Side-chain replacements in a nanobody against dihydrofolate reductase

The starting design is a 123-residue nanobody modelled against a Bacteroidota dihydrofolate reductase, with all three complementarity-determining regions (CDRs) touching the enzyme. Every structure and binding outcome described here is computed, and none is measured. Residues are numbered sequentially along each chain, without an antibody numbering scheme.

Target sequence: MISLIAAVAENNVIGKNNKLPWYLPEDLKYFKRITDGHHVIMGRGTYESLGNALSGRTNIIITRQKDYDAPQCIIVGDLKSAFTYAEEHDEAEVFVLGGGDVFSQALSWADKIYITRIFHSFPGDTFFPEFSSAEWILISEERHDADTRNKYSFAFQVYEYIKR

Starting nanobody: QVQLVESGGGLAKPGGSLRLSCVATGTIPNIVVMGWYRQAPGKDRELVAEITSDGGTNYADSVKGRFTISRDDAKNAVYLQMSDLKSEDTAVYYCNIKTLLSWLDGDDKSNYWGQGTRVTVSS

Here is the predicted structure of the unmutated complex.
């Protein structure tokens, strides 16, 4: 199973200058809870914005640089190689973390999309790819009000691809 | 590789002021929280103030109205303006940053700390 996971603003922004425009600690805890113990796939830019490998997960970095220095990570040249690696290592659900180009490529392969929908618009330069309601069904939604630590209201949404 | 460089500590009299500075240098990861902690002799390290990437602030009750935290994202810097200093403010002050990685790992202990700058308030 191939899943995308992202936090997405009301105006579809996912980032600005390789940073999140928001601070939502409840979403960060959710991300860990969903991805812990799994293979995770990211582009080089996303890895560099993190600064190191995510603990408790198998980190797969997509880059064309064969000698790329990413300790404790699996380096692959393309998205298809990343999926093949996860499958060969008995991964039940692999998560694509971004960035925007990797999301756009991965969408045609994906079975599920985990979206944290932030009910606020932000200026940004990176966006989540468009996906059709004719092909994707919202199967779960959990709403959360803003509070003292989470400045914006949001919802945890899960979309499932309509099988053919 | 992030390095935190602290400055502005020293000796002050009660009622005086100091401004602490901390600059992050090196390959700067995605910083989500910047802050100041302090540790007095024989006590645990405690939060003084923090500022989030979206501008939210949080202060310890003991410093509210006397201390102000600010950040300069162009310089990757965090500042603590300390006013109306009291003897109970005597401590080593530590700059702290929390990166996106430390939150996604759920391990608060893997964030970055400065070496500390001493503040002494005595008559």
């Amino acid at each position: 199973m191939i899943s995308l996971i992202a936090a997405v603003a009301e105006n579809n922004v996912i980032g600005k200058n390789n940073k999140l425009p928001w601070y939502l600690p409840e979403d960060l805890k959710y991300f860990k809870r969903i991805t812990d113990g799994h293979h995770v796939i990211m582009g080089r830019g996303t890895y560099e914005s993190l600064g190191n490998a995510l603990s408790g997960r198998t980190n797969i970095i997509i880059t064309r640089q064969k000698d790329y220095d990413a300790p404790q990570c699996i380096i692959v040249g393309d998205l298809k190689s990343a999926f093949t690696y996860a499958e060969e290592h008995d991964e039940a659900e692999v998560f694509v973390l971004g960035g925007g180009d990797v999301f756009s490529q991965a969408l045609s392969w994906a079975d599920k999309i985990y979206i944290t929908r932030i009910f606020h618009s932000f200026p940004g330069d990176t966006f989540f790819p468009e996906f059709s309601s004719a092909e994707w069904i919202l199967i779960s939604e959990e709403r959360h009000d803003a509070d003292t630590r989470n400045k914006y209201s949001f919802a945890f949404q899960v979309y499932e691809y309509i099988k053919r | 590789q992030v390095q935190l460089v602290e400055s502005g500590g020293g000796l002050a009299k009660p009622g005086g002021s100091l401004r602490l500075s901390c600059v992050a240098t090196g390959t700067i990861p995605n910083i989500v929280v910047m802050g100041w902690y302090r540790q007095a002799p024989g006590k645990d390290r405690e939060l003084v103030a923090e500022i989030t990437s979206d501008g939210g602030t949080n202060y310890a009750d003991s410093v509210k109205g006397r201390f102000t935290i600010s950040r300069d994202d162009a310089k990757n810097a965090v500042y603590l303006q300390m006013s109306d200093l009291k003897s109970e403010d005597t401590a080593v002050y530590y700059c702290n940053i929390k990166t996106l990685l430390s939150w996604l790992d759920g391990d608060d202990k893997s964030n970055y700390w400065g070496q500390g700058t001493r503040v002494t308030v005595s008559s």

In CDR1, Asn30 lies against target Lys19 and Ser49. Binder Val32, Val33 and Thr52 gather around target Tyr23, whose backbone hydrogen-bonds to Asp54 of CDR2. In CDR3, Leu100, Leu101 and Leu104 cover a hydrophobic surface formed by target Leu20, Leu28, Phe31, Leu50 and Leu54, while binder Trp103 and Asp105 contact neighbouring residues. Each design is made from, and compared with, the best so far, called the reference.

Calculations indicate that Asp105→Ser, in CDR3, favors complex formation. The aspartate forms a salt bridge with target Arg57 and hydrogen bonds with target Lys32 and Ser55. Serine keeps only the packing against Ser55 and the bond to its backbone, but binder Asp107 now bonds to Ser55 and binder Leu101 reaches target Leu50. The smaller, neutral residue may let the loop settle in a way that outweighs the lost salt bridge. This design becomes the reference.

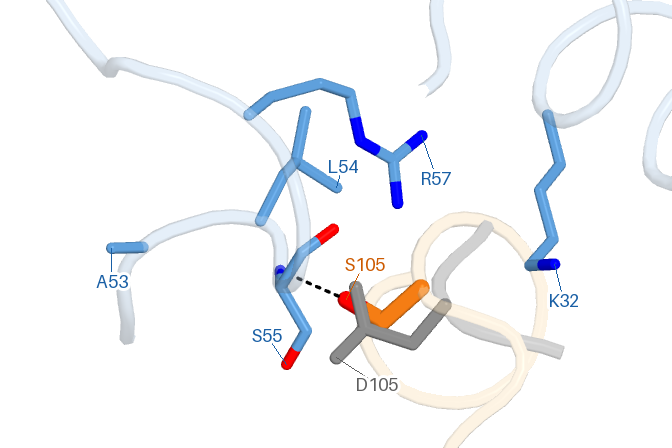
Asp105→Ser beside target Lys32, Ser55 and Arg57, with the old side chain gray, the new one orange and target residues blue. Throughout, dashed lines are the polar contacts of just the one model drawn; the text follows the consensus of the predictions, so the two can differ.

If Val33→Gln is made in CDR1, binding is predicted to be comparable. Packing against target Tyr23 gives way to a hydrogen bond with it. Binder Pro29 gains contact with target Leu50 and Gly51, while binder Asp54 loses its bond to the Tyr23 backbone. These changes appear to cancel, and valine stays.

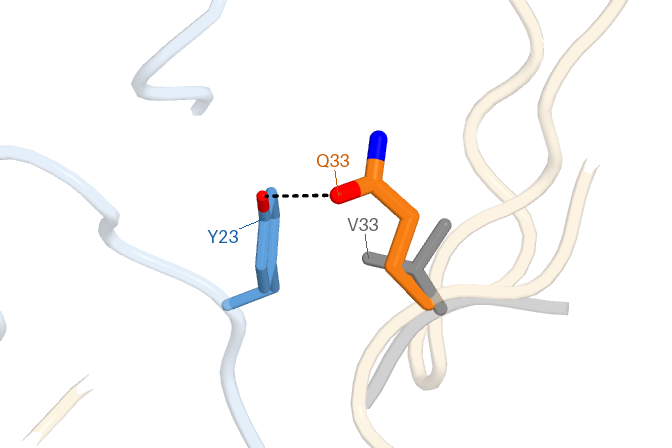
Val33→Gln beside target Tyr23.

Consider Leu101→Phe in CDR3, which hurts predicted binding. The ring still meets target Asn52 and Leu54 but trades Leu50 for Ala53. Hydrogen bonds from binder Asn30 to target Ser49 and from binder Asp107 to target Ser55 also disappear, suggesting that the bulkier side chain shifts the surrounding interface. Leucine is retained.

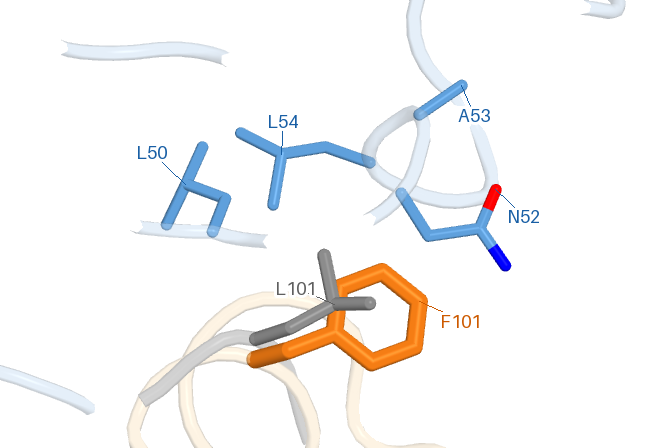
Leu101→Phe with target Leu50, Asn52, Ala53 and Leu54.

The calculations find Leu100→Met, in CDR3, neutral toward complex formation. Methionine, also nonpolar and of similar size, rests on target Leu20 and Leu50 as leucine does. Elsewhere, CDR1 gains packing on target Gly51 and Ser49, but binder Asn30 loses a bond to the backbone of target Asn18, and binder Leu101 leaves target Leu54. The reference is unchanged.

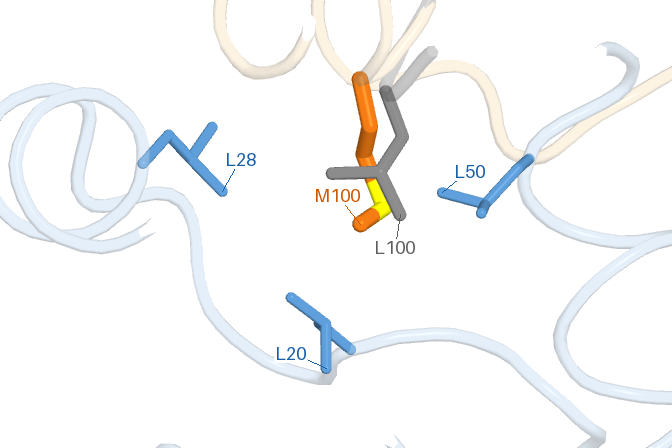
Leu100→Met with target Leu20, Leu28 and Leu50.

With Asp107→Asn in CDR3, binding is expected to be much the same. The aspartate hydrogen-bonds to target Ser55, whereas the neutral amide only grazes it. That bond seems to contribute little, perhaps because water can satisfy the same groups. The replacement is not carried forward.

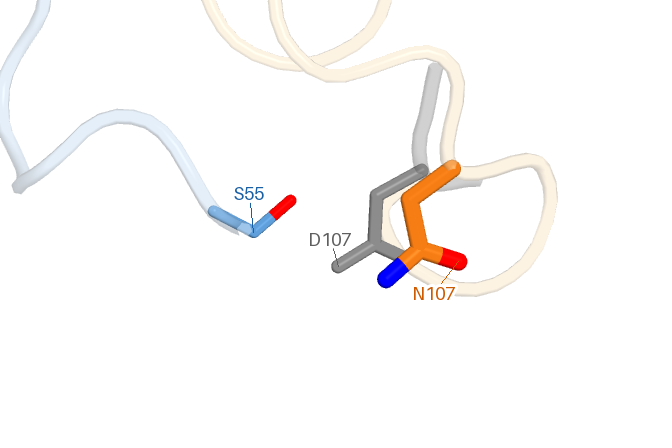
Asp107→Asn beside target Ser55.

Next is Leu100→Val, which leaves predicted binding essentially unchanged. The shorter side chain keeps target Leu50 but no longer reaches Leu20, and binder Asn30 loses its bond to target Asn18. A smaller hydrophobic residue apparently suffices here, but offers no advantage, and leucine stays.

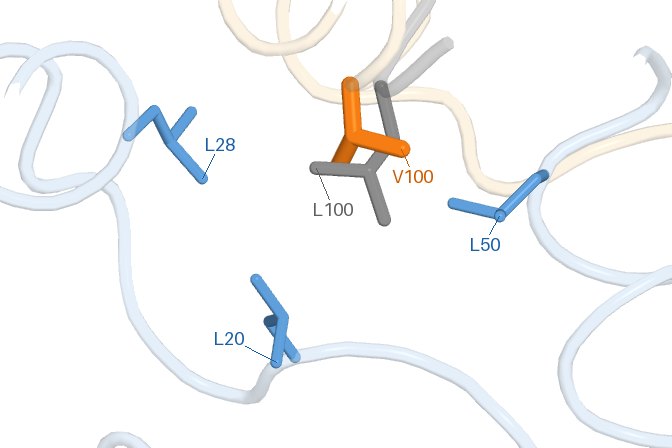
Leu100→Val with target Leu20, Leu28 and Leu50.

According to the calculations, Pro29→Arg in CDR1 strongly favors complex formation. Proline makes only glancing contact with target Ser49 and Leu50, whereas arginine, a long hydrogen-bond donor, bonds to the backbone of target Glu48. Binder Glu50 also gains a salt bridge with target Arg149, binder Asp54 meets target Trp22, and the backbone of binder Ser105 bonds to target Arg57. The backbone-to-backbone bond between binder Asn30 and target Ser49 is lost. The benefit may therefore reflect a wider reseating of the nanobody as well as the new local bond. This design, carrying Arg29 and Ser105, becomes the reference.

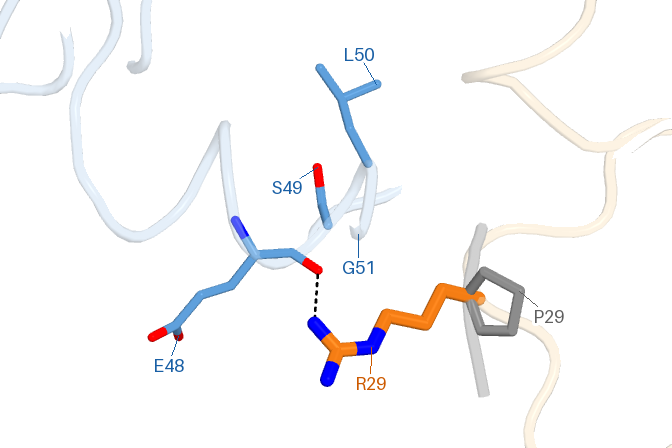
Pro29→Arg with target Glu48, Ser49, Leu50 and Gly51.

If Trp103→Pro is made in CDR3, binding is predicted to be far poorer. Tryptophan spreads across target Tyr23, Pro25, Leu28 and Lys29, but the proline variant cannot be placed reliably, so its contacts are unknown. Proline restricts the backbone and lacks an amide hydrogen, and it may distort the loop that carries the leucines. It is not adopted.

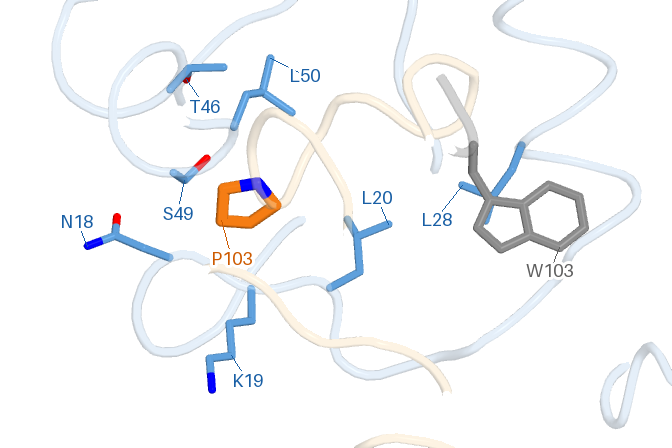
Trp103→Pro laid onto the earlier design's pose, with target Leu20, Leu28, Ser49 and Leu50.

Turning to CDR1, Asn30→Arg greatly weakens predicted binding. Asparagine hydrogen-bonds to the backbone of target Asn18, while the arginine variant has no dependable bound arrangement. A long, charged side chain may not fit where the compact amide does, though no contacts are available to confirm this. The reference stands.

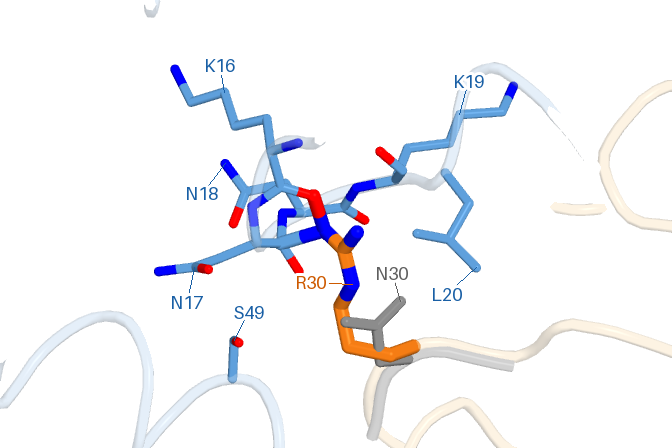
Asn30→Arg with target Asn18, Lys19, Leu20 and Ser49.

Calculations indicate that Leu100→Ser strongly disfavors complex formation. Leucine lies against target Leu20 and Leu50, and with serine the nanobody's position becomes uncertain. Since methionine and valine were tolerated in an earlier reference, the likely requirement is nonpolar bulk, which a small hydroxyl-bearing residue cannot supply. Leucine is kept.

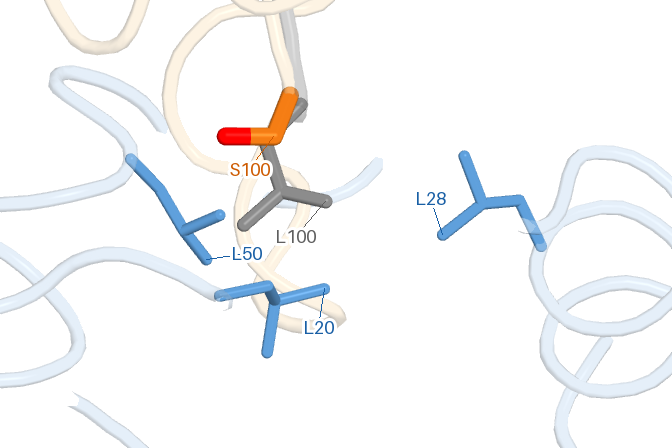
Leu100→Ser laid onto the earlier design's pose, with target Leu20, Leu28 and Leu50.

With Asn30→Asp, binding is expected to be poorer. The bond to the backbone of target Asn18 disappears, and aspartate scarcely meets Asn18, Lys19 or Ser49. In CDR3, Leu100 gains target Leu28 and Leu104 gains target Leu54, while Leu101 loses target Leu50. Aspartate has asparagine's shape, but its charged side chain cannot donate a hydrogen bond. Together with the arginine result, this suggests a preference for a compact, neutral donor, and asparagine stays.

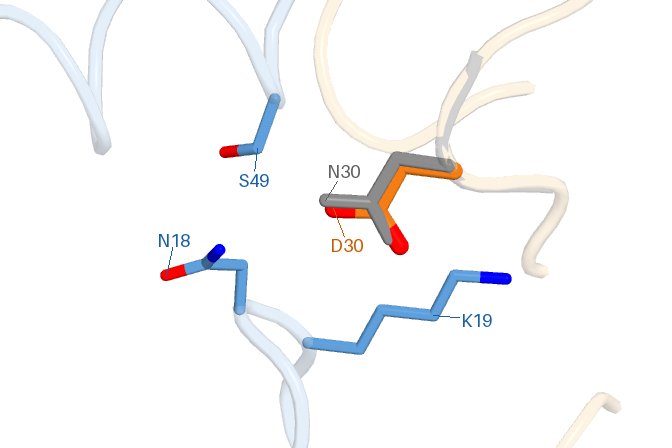
Asn30→Asp with target Asn18, Lys19 and Ser49.

Consider Asp54→Glu in CDR2, which makes little difference to predicted binding. Aspartate touches target Trp22 and bonds to the Tyr23 backbone, whereas the longer glutamate rests against target Pro21. This site seems to accommodate either acid, and the reference keeps aspartate.

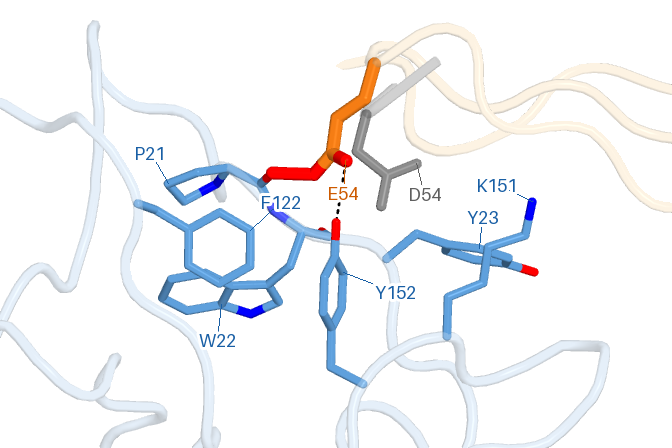
Asp54→Glu with target Pro21, Trp22, Tyr23 and Lys151.

In the calculations, Trp103→Asp favors complex formation. Aspartate gives up the ring's packing against target Tyr23, Pro25 and Lys29, keeps Leu28 and forms a hydrogen bond with Tyr23. Binder Asp54 gains packing on Tyr23 and a bond from its backbone to target Lys151. Binder Leu100 picks up target Leu28, although binder Leu101 loses target Leu50. A short polar residue may let its neighbours close around Tyr23. The ring is evidently dispensable, which supports a backbone explanation for the proline result. Asp103 joins Arg29 and Ser105 in the new reference.

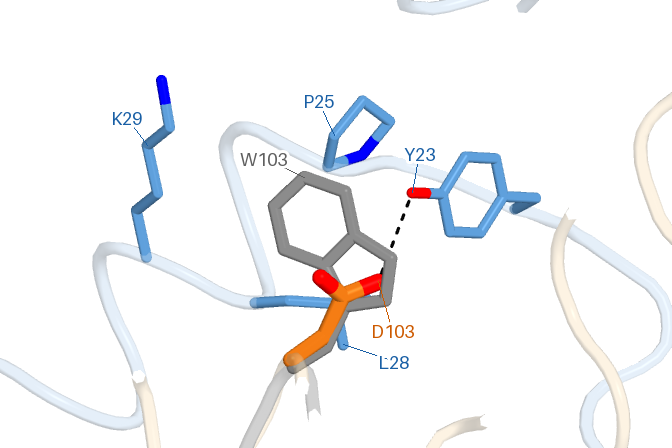
Trp103→Asp with target Tyr23, Pro25, Leu28 and Lys29.

If Ser105→Glu is made, binding is predicted to be far poorer. Glutamate keeps the contacts with target Ser55, but its backbone bonds to target Lys32 in place of Arg57. Although binder Asp103 gains packing on target Tyr23, other parts of CDR3 lose contact: Leu100 with target Leu20, Leu101 with target Leu54, and Asp107 with target Ser55. Both acids fare worse than serine here, suggesting that added size or negative charge unsettles the loop. Serine is retained.

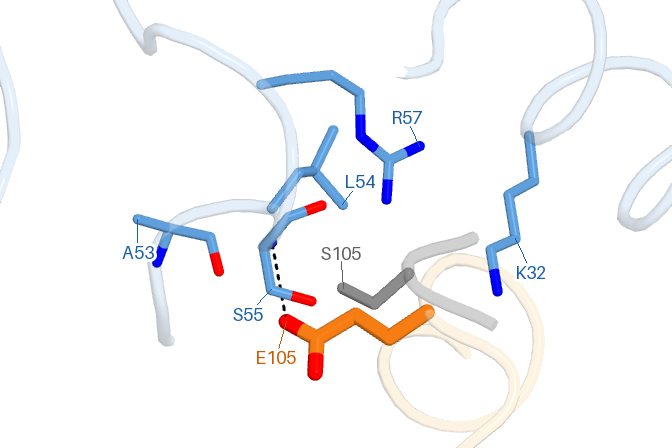
Ser105→Glu with target Lys32, Ser55 and Arg57.

Turning to Leu104→Tyr in CDR3, the replacement hurts predicted binding. Tyrosine preserves the packing on target Leu28 and Phe31 and the backbone bond to target Arg57, but exchanges target Leu54 for Leu50, which binder Leu101 also regains. These contacts do not readily explain the decline. A rigid ring with a polar hydroxyl may suit this hydrophobic site less well, and leucine stays.

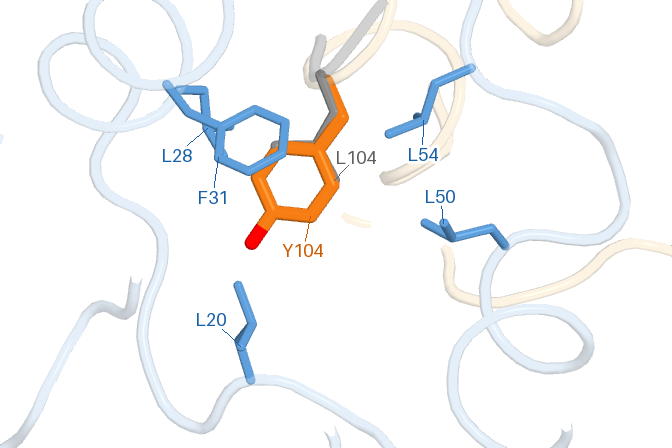
Leu104→Tyr with target Leu28, Phe31, Leu50 and Leu54.

The best design overall is Pro29→Arg/Trp103→Asp/Asp105→Ser. It is predicted to bind far better than the starting nanobody, and its interface is modelled with confidence.

Final nanobody: QVQLVESGGGLAKPGGSLRLSCVATGTIRNIVVMGWYRQAPGKDRELVAEITSDGGTNYADSVKGRFTISRDDAKNAVYLQMSDLKSEDTAVYYCNIKTLLSDLSGDDKSNYWGQGTRVTVSS

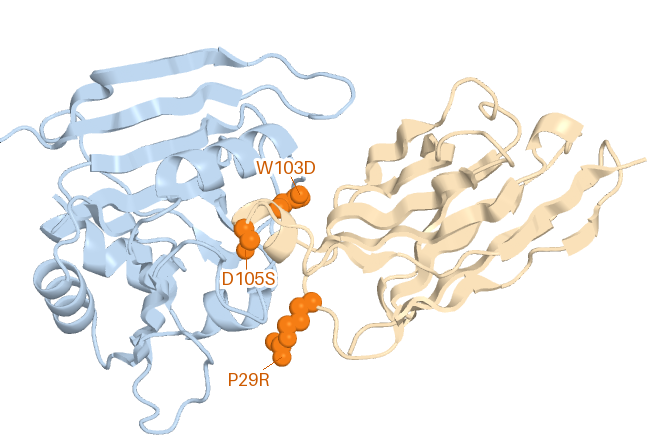
The final complex, with the target pale blue, the binder pale orange and the side chains that differ from the start as orange spheres.

The predictions favor a binder that covers the target's leucine-rich surface and Phe31 with nonpolar, nonaromatic side chains. Leucine is preferred to the aromatic residues tried at binder positions 101 and 104, while position 100 accepts leucine, methionine or valine. Around this core, they favor hydrogen bonds to the target's backbone: from a long arginine at binder position 29 to Glu48, from a neutral asparagine at 30 to Asn18 or, in the final design, Ser49, and from a small serine at 105 to Ser55. Target Tyr23 provides a further anchor, surrounded by binder Val32, Val33, Thr52 and Asp54 and hydrogen-bonded by Asp103. The replacements tried at binder positions 33, 54 and 107 make little difference. The predictions weigh against a charge of either sign at 30, a small polar residue at 100, added aromatic bulk at 101 or 104, proline at 103, and an acid at 105, even with target Arg57 close enough for a salt bridge.